# Engineering a minibinder for a bacterial branched-chain amino acid aminotransferase

The target is a bacterial branched-chain amino acid aminotransferase, and the chain shown may be just one domain of it. Its binding site combines a β-strand edge, a neighboring helical surface and flanking loops. All structures and binding effects described here are predicted by a model, and none has been measured.

Target sequence: MSDVYLNGEFIAAEKASISVFDQGFLYGDGIFESFRSVGDHLYQFSHHYRRLVQSAEALNYLIPYTQAELEEVLIELRRRNNLRDVYYRITITRGRGEIGFQRSINNDLTCLIIGR

Starting minibinder, 93 residues: SDDDDAAAIAEALAQLLKKADAIAAILADDDDSEPGVFAREIIEVDGKTFVGYISVIVDPDDDGFLITTIQLILVDENGNVLKTKDLTRRQKR

A model of the two together, with the target as the first chain:
């Protein structure tokens, strides 16, 4: 079993969970980016980070990570999973919300990174 | 009325498409990845509330094209589907 990164923590995939009120689960409200690495070299990550921020701005998300912070997470995830080459997926959702059609104001995004 | 409802629905769908086009422009880069955005939008037109769902995904295909898929679903405040719109765009990589 591999580790994932979820909301600030590295955790075994089988123990990782999101809220049933997560708006990504309820409504598909989220963004994602995918990219590869060879060792610690993250292919075009500056471009992927910039686009992630642009997608977040389109949905009025505030990404709570700098590029450098995400790079450190990605490298650590590869090490924890004992991988040489990784296909990463970063998924960010609006996080927990209320049932219904009123917009929820919530800055606690769900941030998930999977490497395989 | 039916005419007033149709105008509000058309305006709500137009707003949703405008947002989807902006998102598609953000995602339409040739970098061998498959980015995506899924959005839920609350839209108010003439005192009526709509919920719009946007799905924008960009994929390269085997023929050297970049394929952008846009799906729009507009619902009323009771969850009834009012309109759907599916668009596919191809551009040479």
């Amino acid at each position: 079993m591999s580790d994932v990164y979820l909301n600030g923590e590295f955790i075994a995939a089988e123990k990782a969970s999101i809220s049933v009120f997560d708006q990504g689960f309820l409504y598909g409200d989220g963004i994602f980016e995918s990219f590869r690495s060879v060792g610690d070299h993250l292919y075009q990550f500056s471009h992927h980070y910039r686009r992630l921020v642009q997608s977040a701005e389109a949905l009025n998300y505030l990404i709570p990570y700098t590029q450098a912070e995400l790079e450190e997470v990605l490298i650590e995830l590869r090490r924890r999973n004992n991988l040489r080459d990784v296909y990463y997926r970063i998924t960010i959702t609006r996080g927990r919300g209320e049932i219904g059609f009123q917009r929820s104001i919530n800055n606690d995004l769900t941030c998930l990174i999977i490497g395989r | 009325s039916d005419d007033d409802d149709a105008a509000a629905i058309a305006e709500a769908l137009a707003q949703l498409l405008k947002k989807a086009d902006a998102i598609a422009a953000i995602l339409a880069d040739d970098d061998d990845s498959e980015p995506g955005v899924f959005a839920r939008e609350i839209i108010e037109v003439d005192g009526k509330t709509f919920v719009g769902y946007i799905s924008v995904i960009v994929d390269p295909d085997d023929d050297g094209f970049l394929i952008t898929t846009i799906q729009l679903i507009l619902v009323d405040e009771n969850g009834n589907v009012l309109k759907t719109k599916d668009l596919t765009r191809r551009q040479k990589r």

Target residues are always labeled as such, and all others belong to the binder. The binder's first strand pairs with the target's through backbone hydrogen bonds, from G36 to target F32 and from F38 to target G30. Its first helix and the following loop lie against target H47, R51, Q54 and A58.

Each variant is built from and compared with the parent sequence, meaning the best design so far.

## L17→Q + I26→A + L27→S + Q71→N

On the helix, I26 rests against target Q54 and L27 against target R51, while L17 and third-strand Q71 make no lasting target contact. The variant is strongly disfavored by the calculation. No reliable complex emerges, perhaps because shorter side chains leave the helix poorly seated.

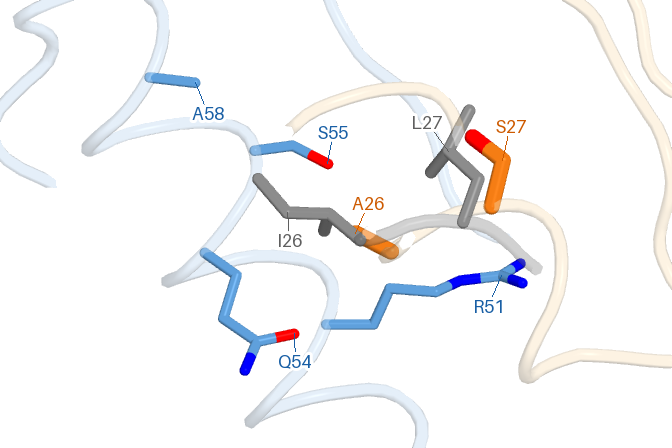
I26→A + L27→S near target R51 and Q54, with old side chains in gray, new ones in orange and target residues in blue. Only one of the repeated predictions is pictured each time, with dashes for its possible hydrogen bonds; the text goes by what most predictions agree on, which may be fewer bonds.

## L27→D + V37→Q + F38→L + I42→Y

L27 touches target R51. Along the first strand, V37 meets target I31 and L59, F38 meets target G28 and F32, and I42 meets target R103. Computed binding goes down sharply, and the binder's placement becomes uncertain. Polar glutamine may suit the nonpolar patch poorly, though its effect is not isolated.

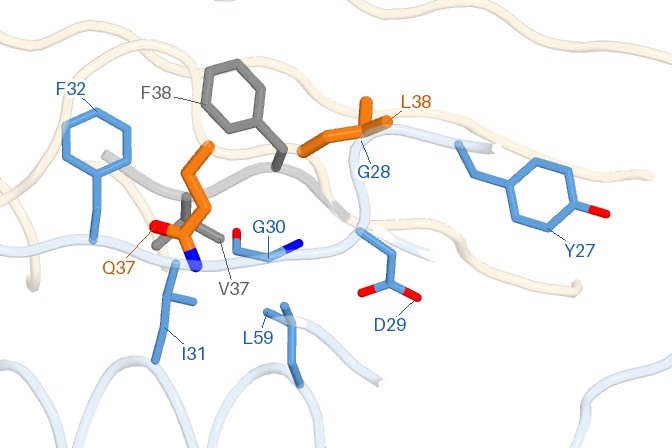
F38→L + V37→Q, overlaid on the parent's pose, beside target I31, F32 and L59.

## I26→V + D31→F + G36→W + R40→H

I26 contacts target Q54, and loop residue D31 hydrogen-bonds to target H47 and forms a salt bridge with target R51. G36 pairs with target F32, while R40 lies against target Y27 and bonds to the backbone of target G100. The predicted effect is strongly negative, with no dependable pose. Phenylalanine cannot form the salt bridge, and tryptophan may crowd the paired strands.

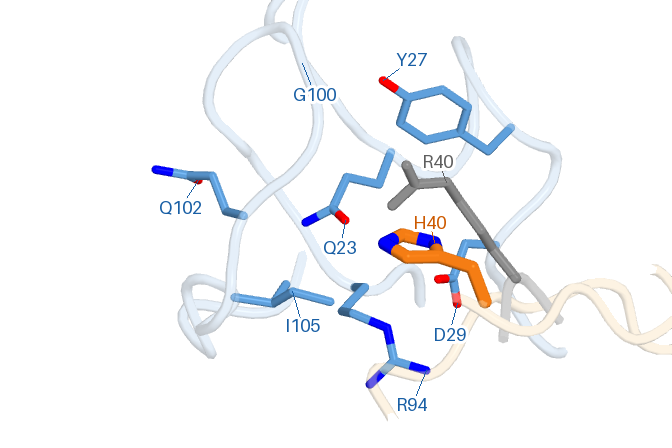
R40→H near target Y27, D29 and G100.

## L27→I + E34→L + F38→L + A39→E

L27 meets target R51, and E34 only grazes target F32, S34 and Y87. F38 covers target G28 and F32, and A39 sits against target L59. By the model, this variant is much less likely to bind. Its contacts are unresolved, but a charged glutamate against leucine is a plausible liability.

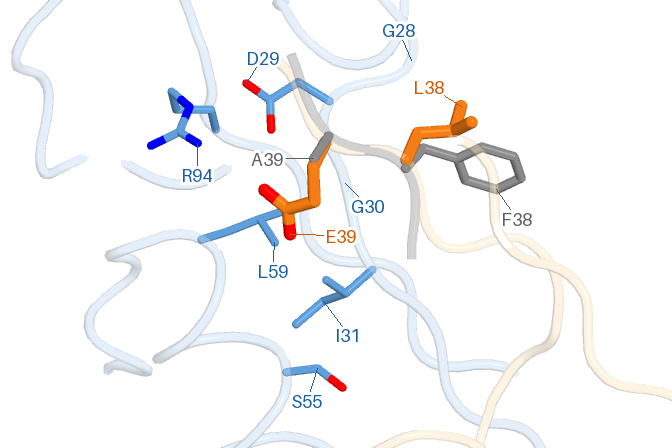
F38→L + A39→E, overlaid on the parent's pose, near target G28, G30 and L59.

## D29→I + E77→K

Both positions lie in loops, D29 against target H47 and E77 just brushing target F101. Computed binding is essentially unchanged, and the starting design remains the parent sequence. I29 only skims target H47 and R51, while K77 settles against target F101. Elsewhere, E34 gains hydrogen bonds to target S34 and Y87, and E41 a salt bridge to target R103, so added contacts need not improve a prediction.

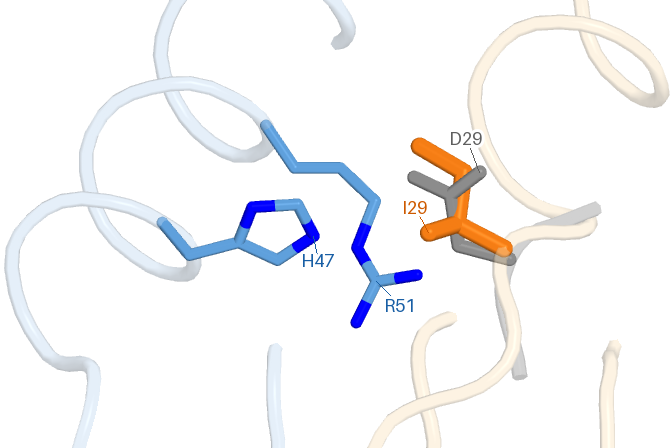
D29→I beside target H47 and R51.

## S33→Y + R40→A

Loop residue S33 hydrogen-bonds to target R51, and R40 reaches target Y27 and G100. The calculation strongly disfavors the pair and yields no trustworthy complex. Alanine probably cannot replace arginine's long reach, and tyrosine may be too bulky for the loop.

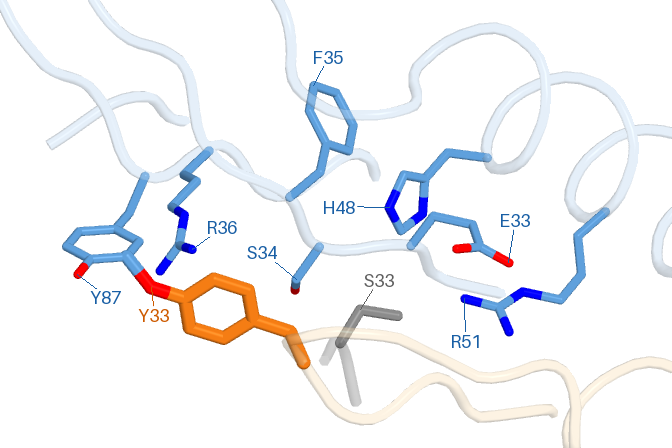
S33→Y near target H48, R51 and Y87.

## K19→S + G36→L + V37→T + A39→I

Helix residue K19 hydrogen-bonds to the backbone of target A58. G36 pairs with target F32, V37 touches target I31 and L59, and A39 shares that leucine. The predicted effect is large and negative, leaving the pose undefined. Extra bulk at positions 36 and 39 may hold the strands apart.

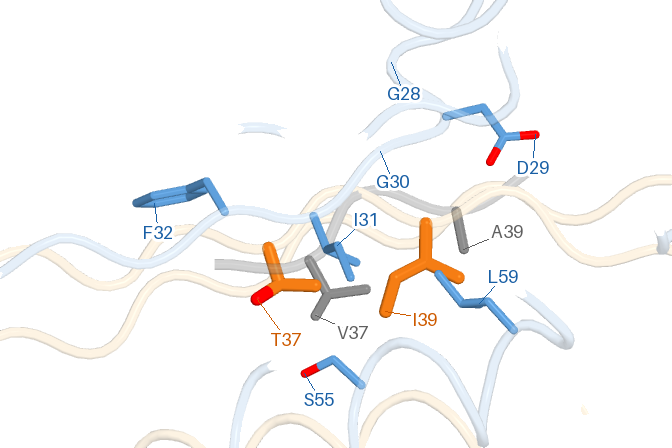
V37→T + A39→I facing target I31, S55 and L59.

## K19→L + V37→T + A39→E + E77→W

K19 bonds to target A58, V37 and A39 cover target L59, and E77 lightly touches target F101. Computed binding falls steeply, and the model cannot place the binder reliably. Leucine lacks lysine's hydrogen-bonding tip, and threonine and glutamate probably match the nonpolar patch poorly.

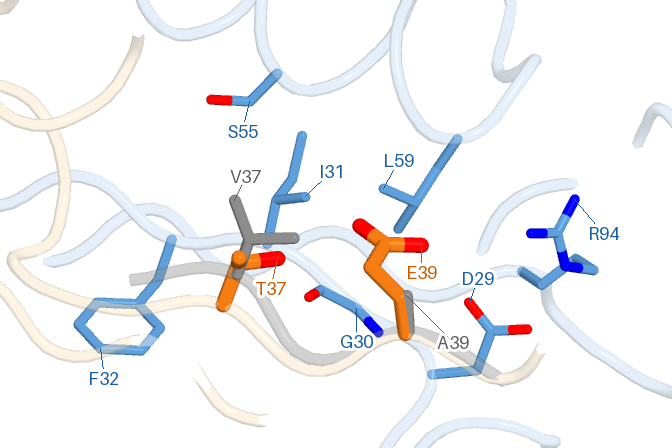
V37→T + A39→E, overlaid on the parent's pose, near target I31 and L59.

## D29→S + Y53→M

D29 rests on target H47, and Y53, in the second strand, rests on target Y27. The variant is strongly favored by the calculation and becomes the parent sequence.

S29 hydrogen-bonds to target R51, and M53 keeps the contact with target Y27. E34 gains a hydrogen bond to target Y87, and V75 meets target F101. D31 no longer packs against target H47 or sits near the like-charged target E33, although R93 now approaches the like-charged target R51. A less acidic loop may settle better, or flexible methionine may fit the aromatic ring better, but neither mutation can be credited alone.

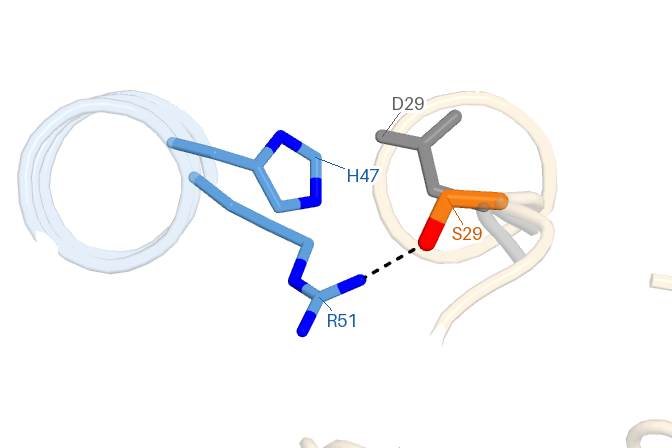
D29→S beside target H47 and R51.

## I26→N + F38→T

I26 lies against target Q54, and the F38 ring against target G28 and F32. The model finds this variant far less likely to bind. N26 keeps its contact and adds a hydrogen bond to target S55. T38 retains the backbone pairing and touches target G28, but not target F32. Losing either a nonpolar helix residue or a flat ring may outweigh the new bond.

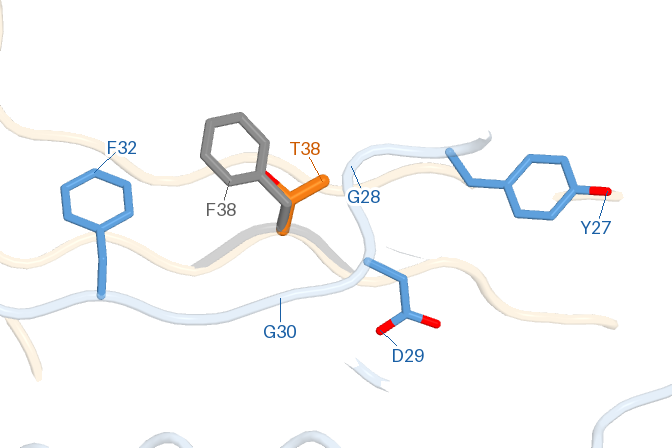
F38→T near target G28, G30 and F32.

## P35→F + I42→L

In the current parent sequence, P35 contacts target R51 and I42 contacts target F101. Computed binding goes down greatly, with no clear docking arrangement. The leucine substitution is conservative, so replacing compact, rigid proline is the more likely cause, though this is unproven.

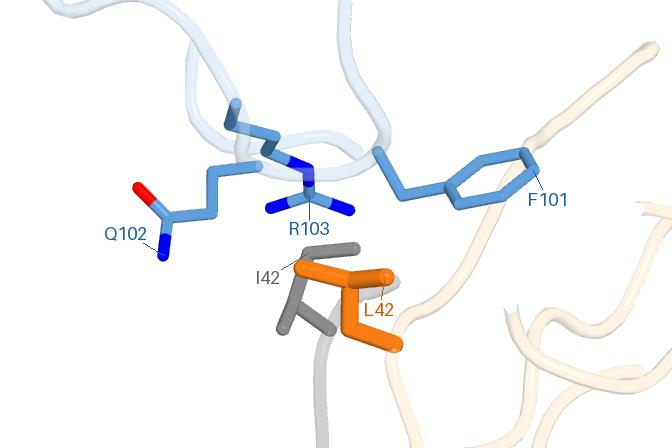
I42→L beside target F101, Q102 and R103.

## P35→A + F38→Y + R40→H + I57→M

P35 meets target R51, F38 meets target G28 and F32, and R40 meets target Y27 and G100. Second-strand I57 grazes target F32. The predicted effect is negative.

Y38 preserves phenylalanine's contacts, and H40 touches target Y27 and bonds to target D29 and R103, but no longer to target G100. A35 only brushes the target, M57 makes no persistent contact, and A39 leaves target L59. Looser packing may outweigh the new polar interactions.

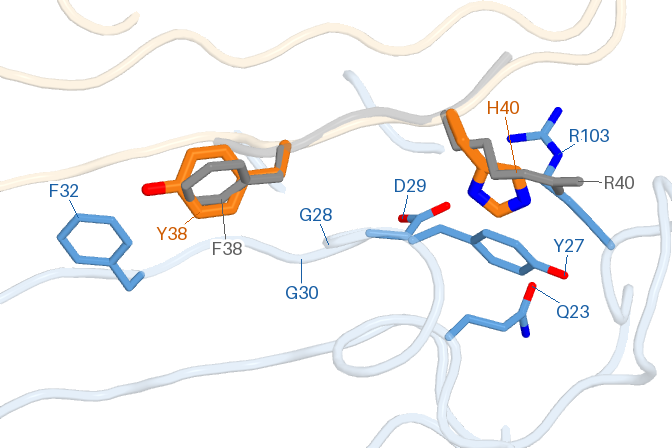
R40→H + F38→Y among target Y27, D29, F32 and R103.

## F38→D + I42→Y

F38 covers target G28 and F32, while I42 leans on target F101. The variant is heavily disfavored by the calculation. D38 keeps the strand pairing but loses target F32, Y42 shifts to target Q102 and R103, and R40 loses its bond to target G100. A carboxylate may be unwelcome near target D29, or tyrosine may disturb the fit against the target loop.

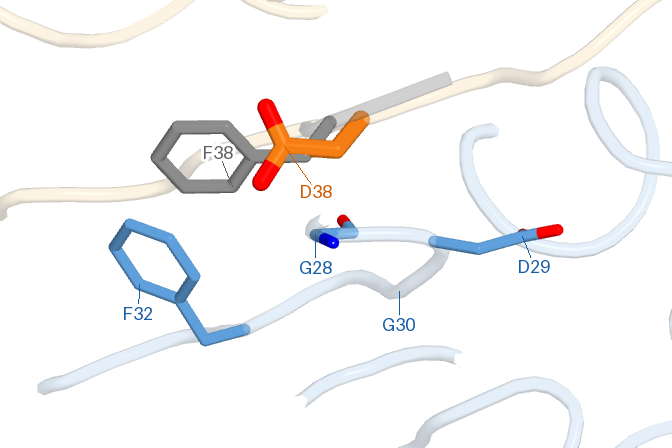
F38→D near target G28, D29, G30 and F32.

## K19→R + R40→N

K19 bonds to the backbone of target A58, and R40 to that of target G100 while lying along target Y27. By the model, binding becomes much less likely, and no credible pose remains. Position 19 keeps its charge, which casts more suspicion on the short, neutral asparagine.

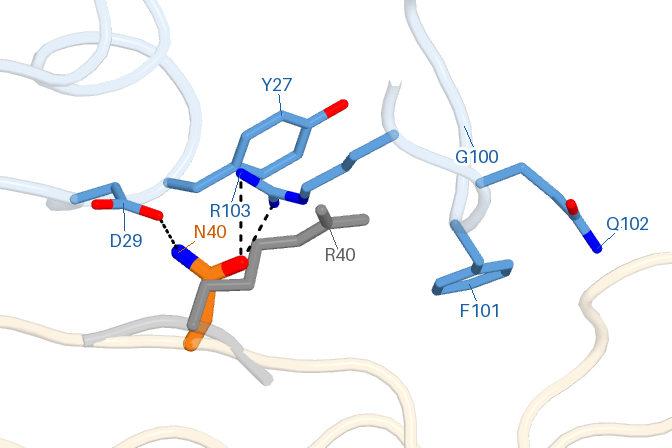
R40→N near target Y27, G100 and R103.

## D3→A + S33→A + F38→H + D63→P

D3 in the helix and D63 in a loop have no stable target contact. S33 bonds to target R51, and F38 touches target G28 and F32. Computed binding goes up, and all four mutations enter the parent sequence.

A33 trades the hydrogen bond for packing against target H48. H38 keeps the contact with target G28 and the pairing with target G30, so packing on target F32 from this position appears dispensable. Alanine's snug fit or the removal of two negative charges may help, but their contributions cannot be separated from histidine's.

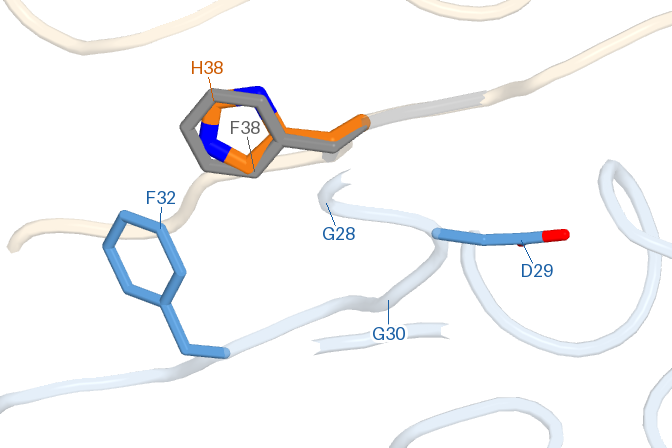
F38→H near target G28, G30 and F32.

## L27→D + D31→Q + H38→I + G79→M

L27 and D31 both engage target R51, and D31 also bonds to target H47. H38 rests on target G28, and loop residue G79 skims target F101. The predicted effect is strongly negative, and the new contacts cannot be assigned. Losing the salt bridge or the ring at position 38 could contribute.

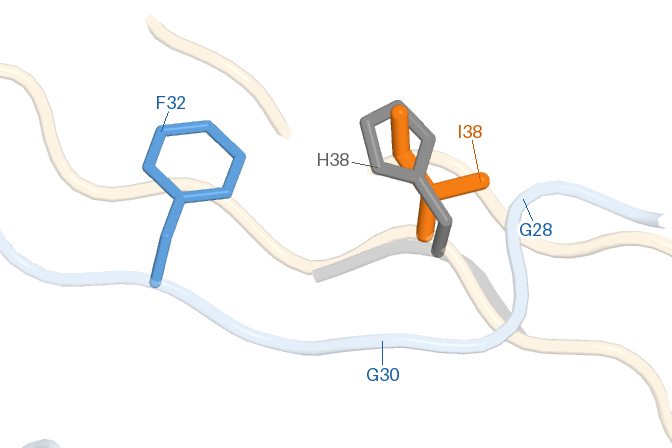
H38→I beside target G28, G30 and F32.

## G36→H + R40→W

G36 pairs with target F32, and R40 now engages target Y27, G100 and R103. Computed binding drops sharply, without a well-defined complex. Histidine may not fit where glycine allows close approach, and tryptophan is unlikely to reproduce arginine's flexible reach.

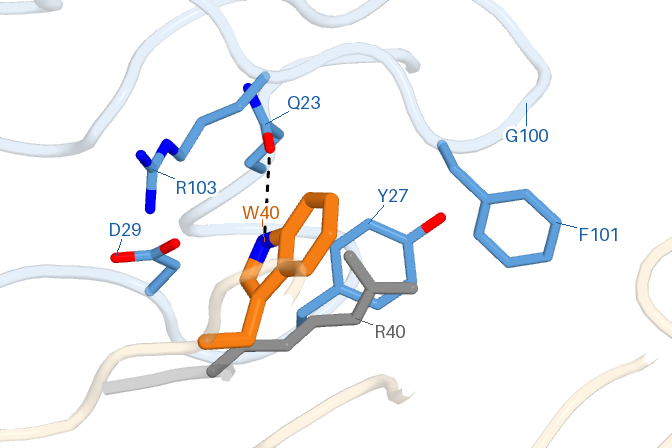
R40→W among target Y27, G100, F101 and R103.

## D31→Y + E34→N + P35→Y + R40→F

D31 bonds to target H47 and R51, and E34 to target S34 and Y87. P35 touches target R51, and R40 engages target Y27, G100 and R103. The calculation disfavors this variant by a wide margin and finds no reliable placement. Three added rings and three lost charges probably upset both shape and polar pairing.

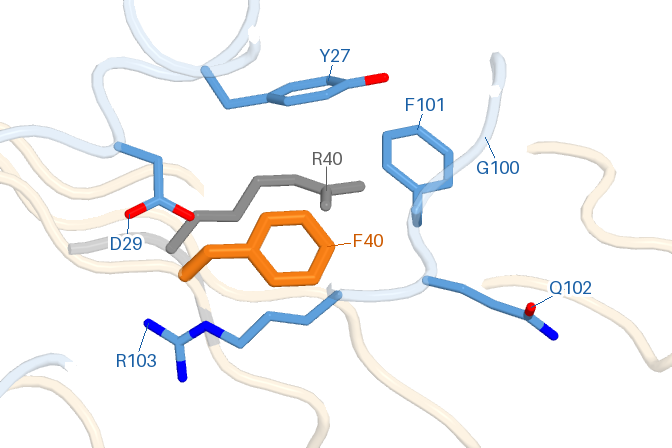
R40→F near target Y27, G100 and R103.

## I26→Y + H38→N

I26 contacts target Q54, while H38 touches target G28 and pairs with target G30. The variant is far less likely to bind, by the model. Yet these contacts all persist, and N38 adds a hydrogen bond to the backbone of target G28. The contacts do not explain the decline.

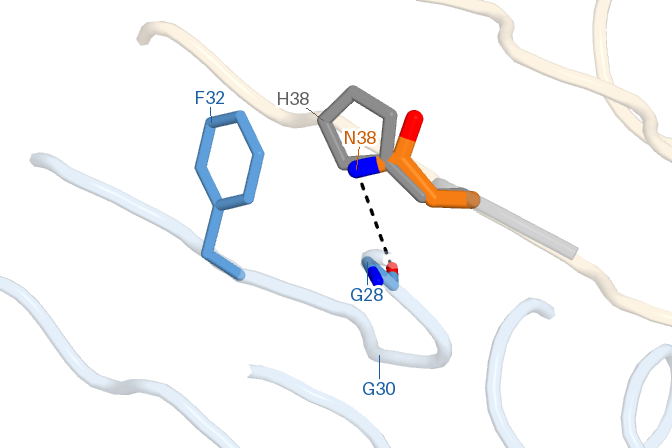
H38→N beside target G28, G30 and F32.

## The final design

The best design carries D3→A + D29→S + S33→A + F38→H + Y53→M + D63→P. The calculation strongly favors it over the starting design and predicts its interface with confidence.

Final sequence: SDADDAAAIAEALAQLLKKADAIAAILASDDDAEPGVHAREIIEVDGKTFVGMISVIVDPDDPGFLITTIQLILVDENGNVLKTKDLTRRQKR

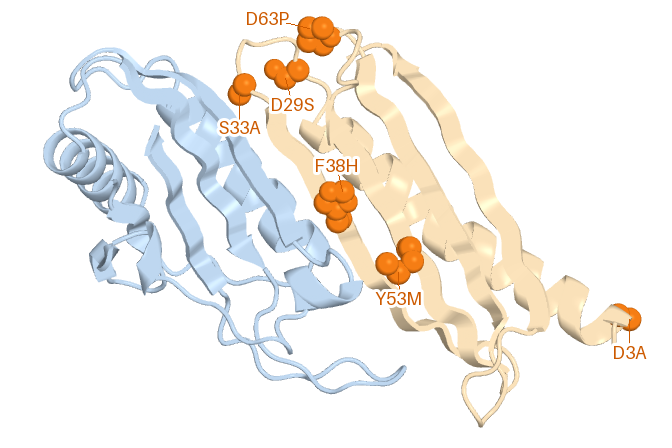
The final complex, with the target in pale blue, the binder in pale orange and side chains that differ from the start as orange spheres.

## What this target wants from a binder

The predictions favor a strand that pairs with target S34, F32 and G30 through the backbones of positions 34, 36 and 38. The best design keeps E34 for target Y87, compact P35 and G36, and nonpolar V37 and A39 against target L59. Position 38 appears to suit a flat ring, histidine or phenylalanine. R40 links target Y27 and G100, and every variant replacing it is disfavored.

Around this strand, the predictions favor nonpolar I26 and L27 against target Q54 and R51, K19 bonded to target A58, and acidic D31 beside target H47 and R51. Small, neutral S29 and A33 suit the loop, where they finally contact target H47 and H48, respectively. M53 covers target Y27, and nonpolar I42, V51 and V75 surround target F101.

The calculations argue against bulk at positions 33, 35 and 36, polar residues at 37 and 39, a ringless side chain at 38, and the loss of D31 or R40. Because every variant combines mutations, these preferences are inferences from recurring patterns in the predictions.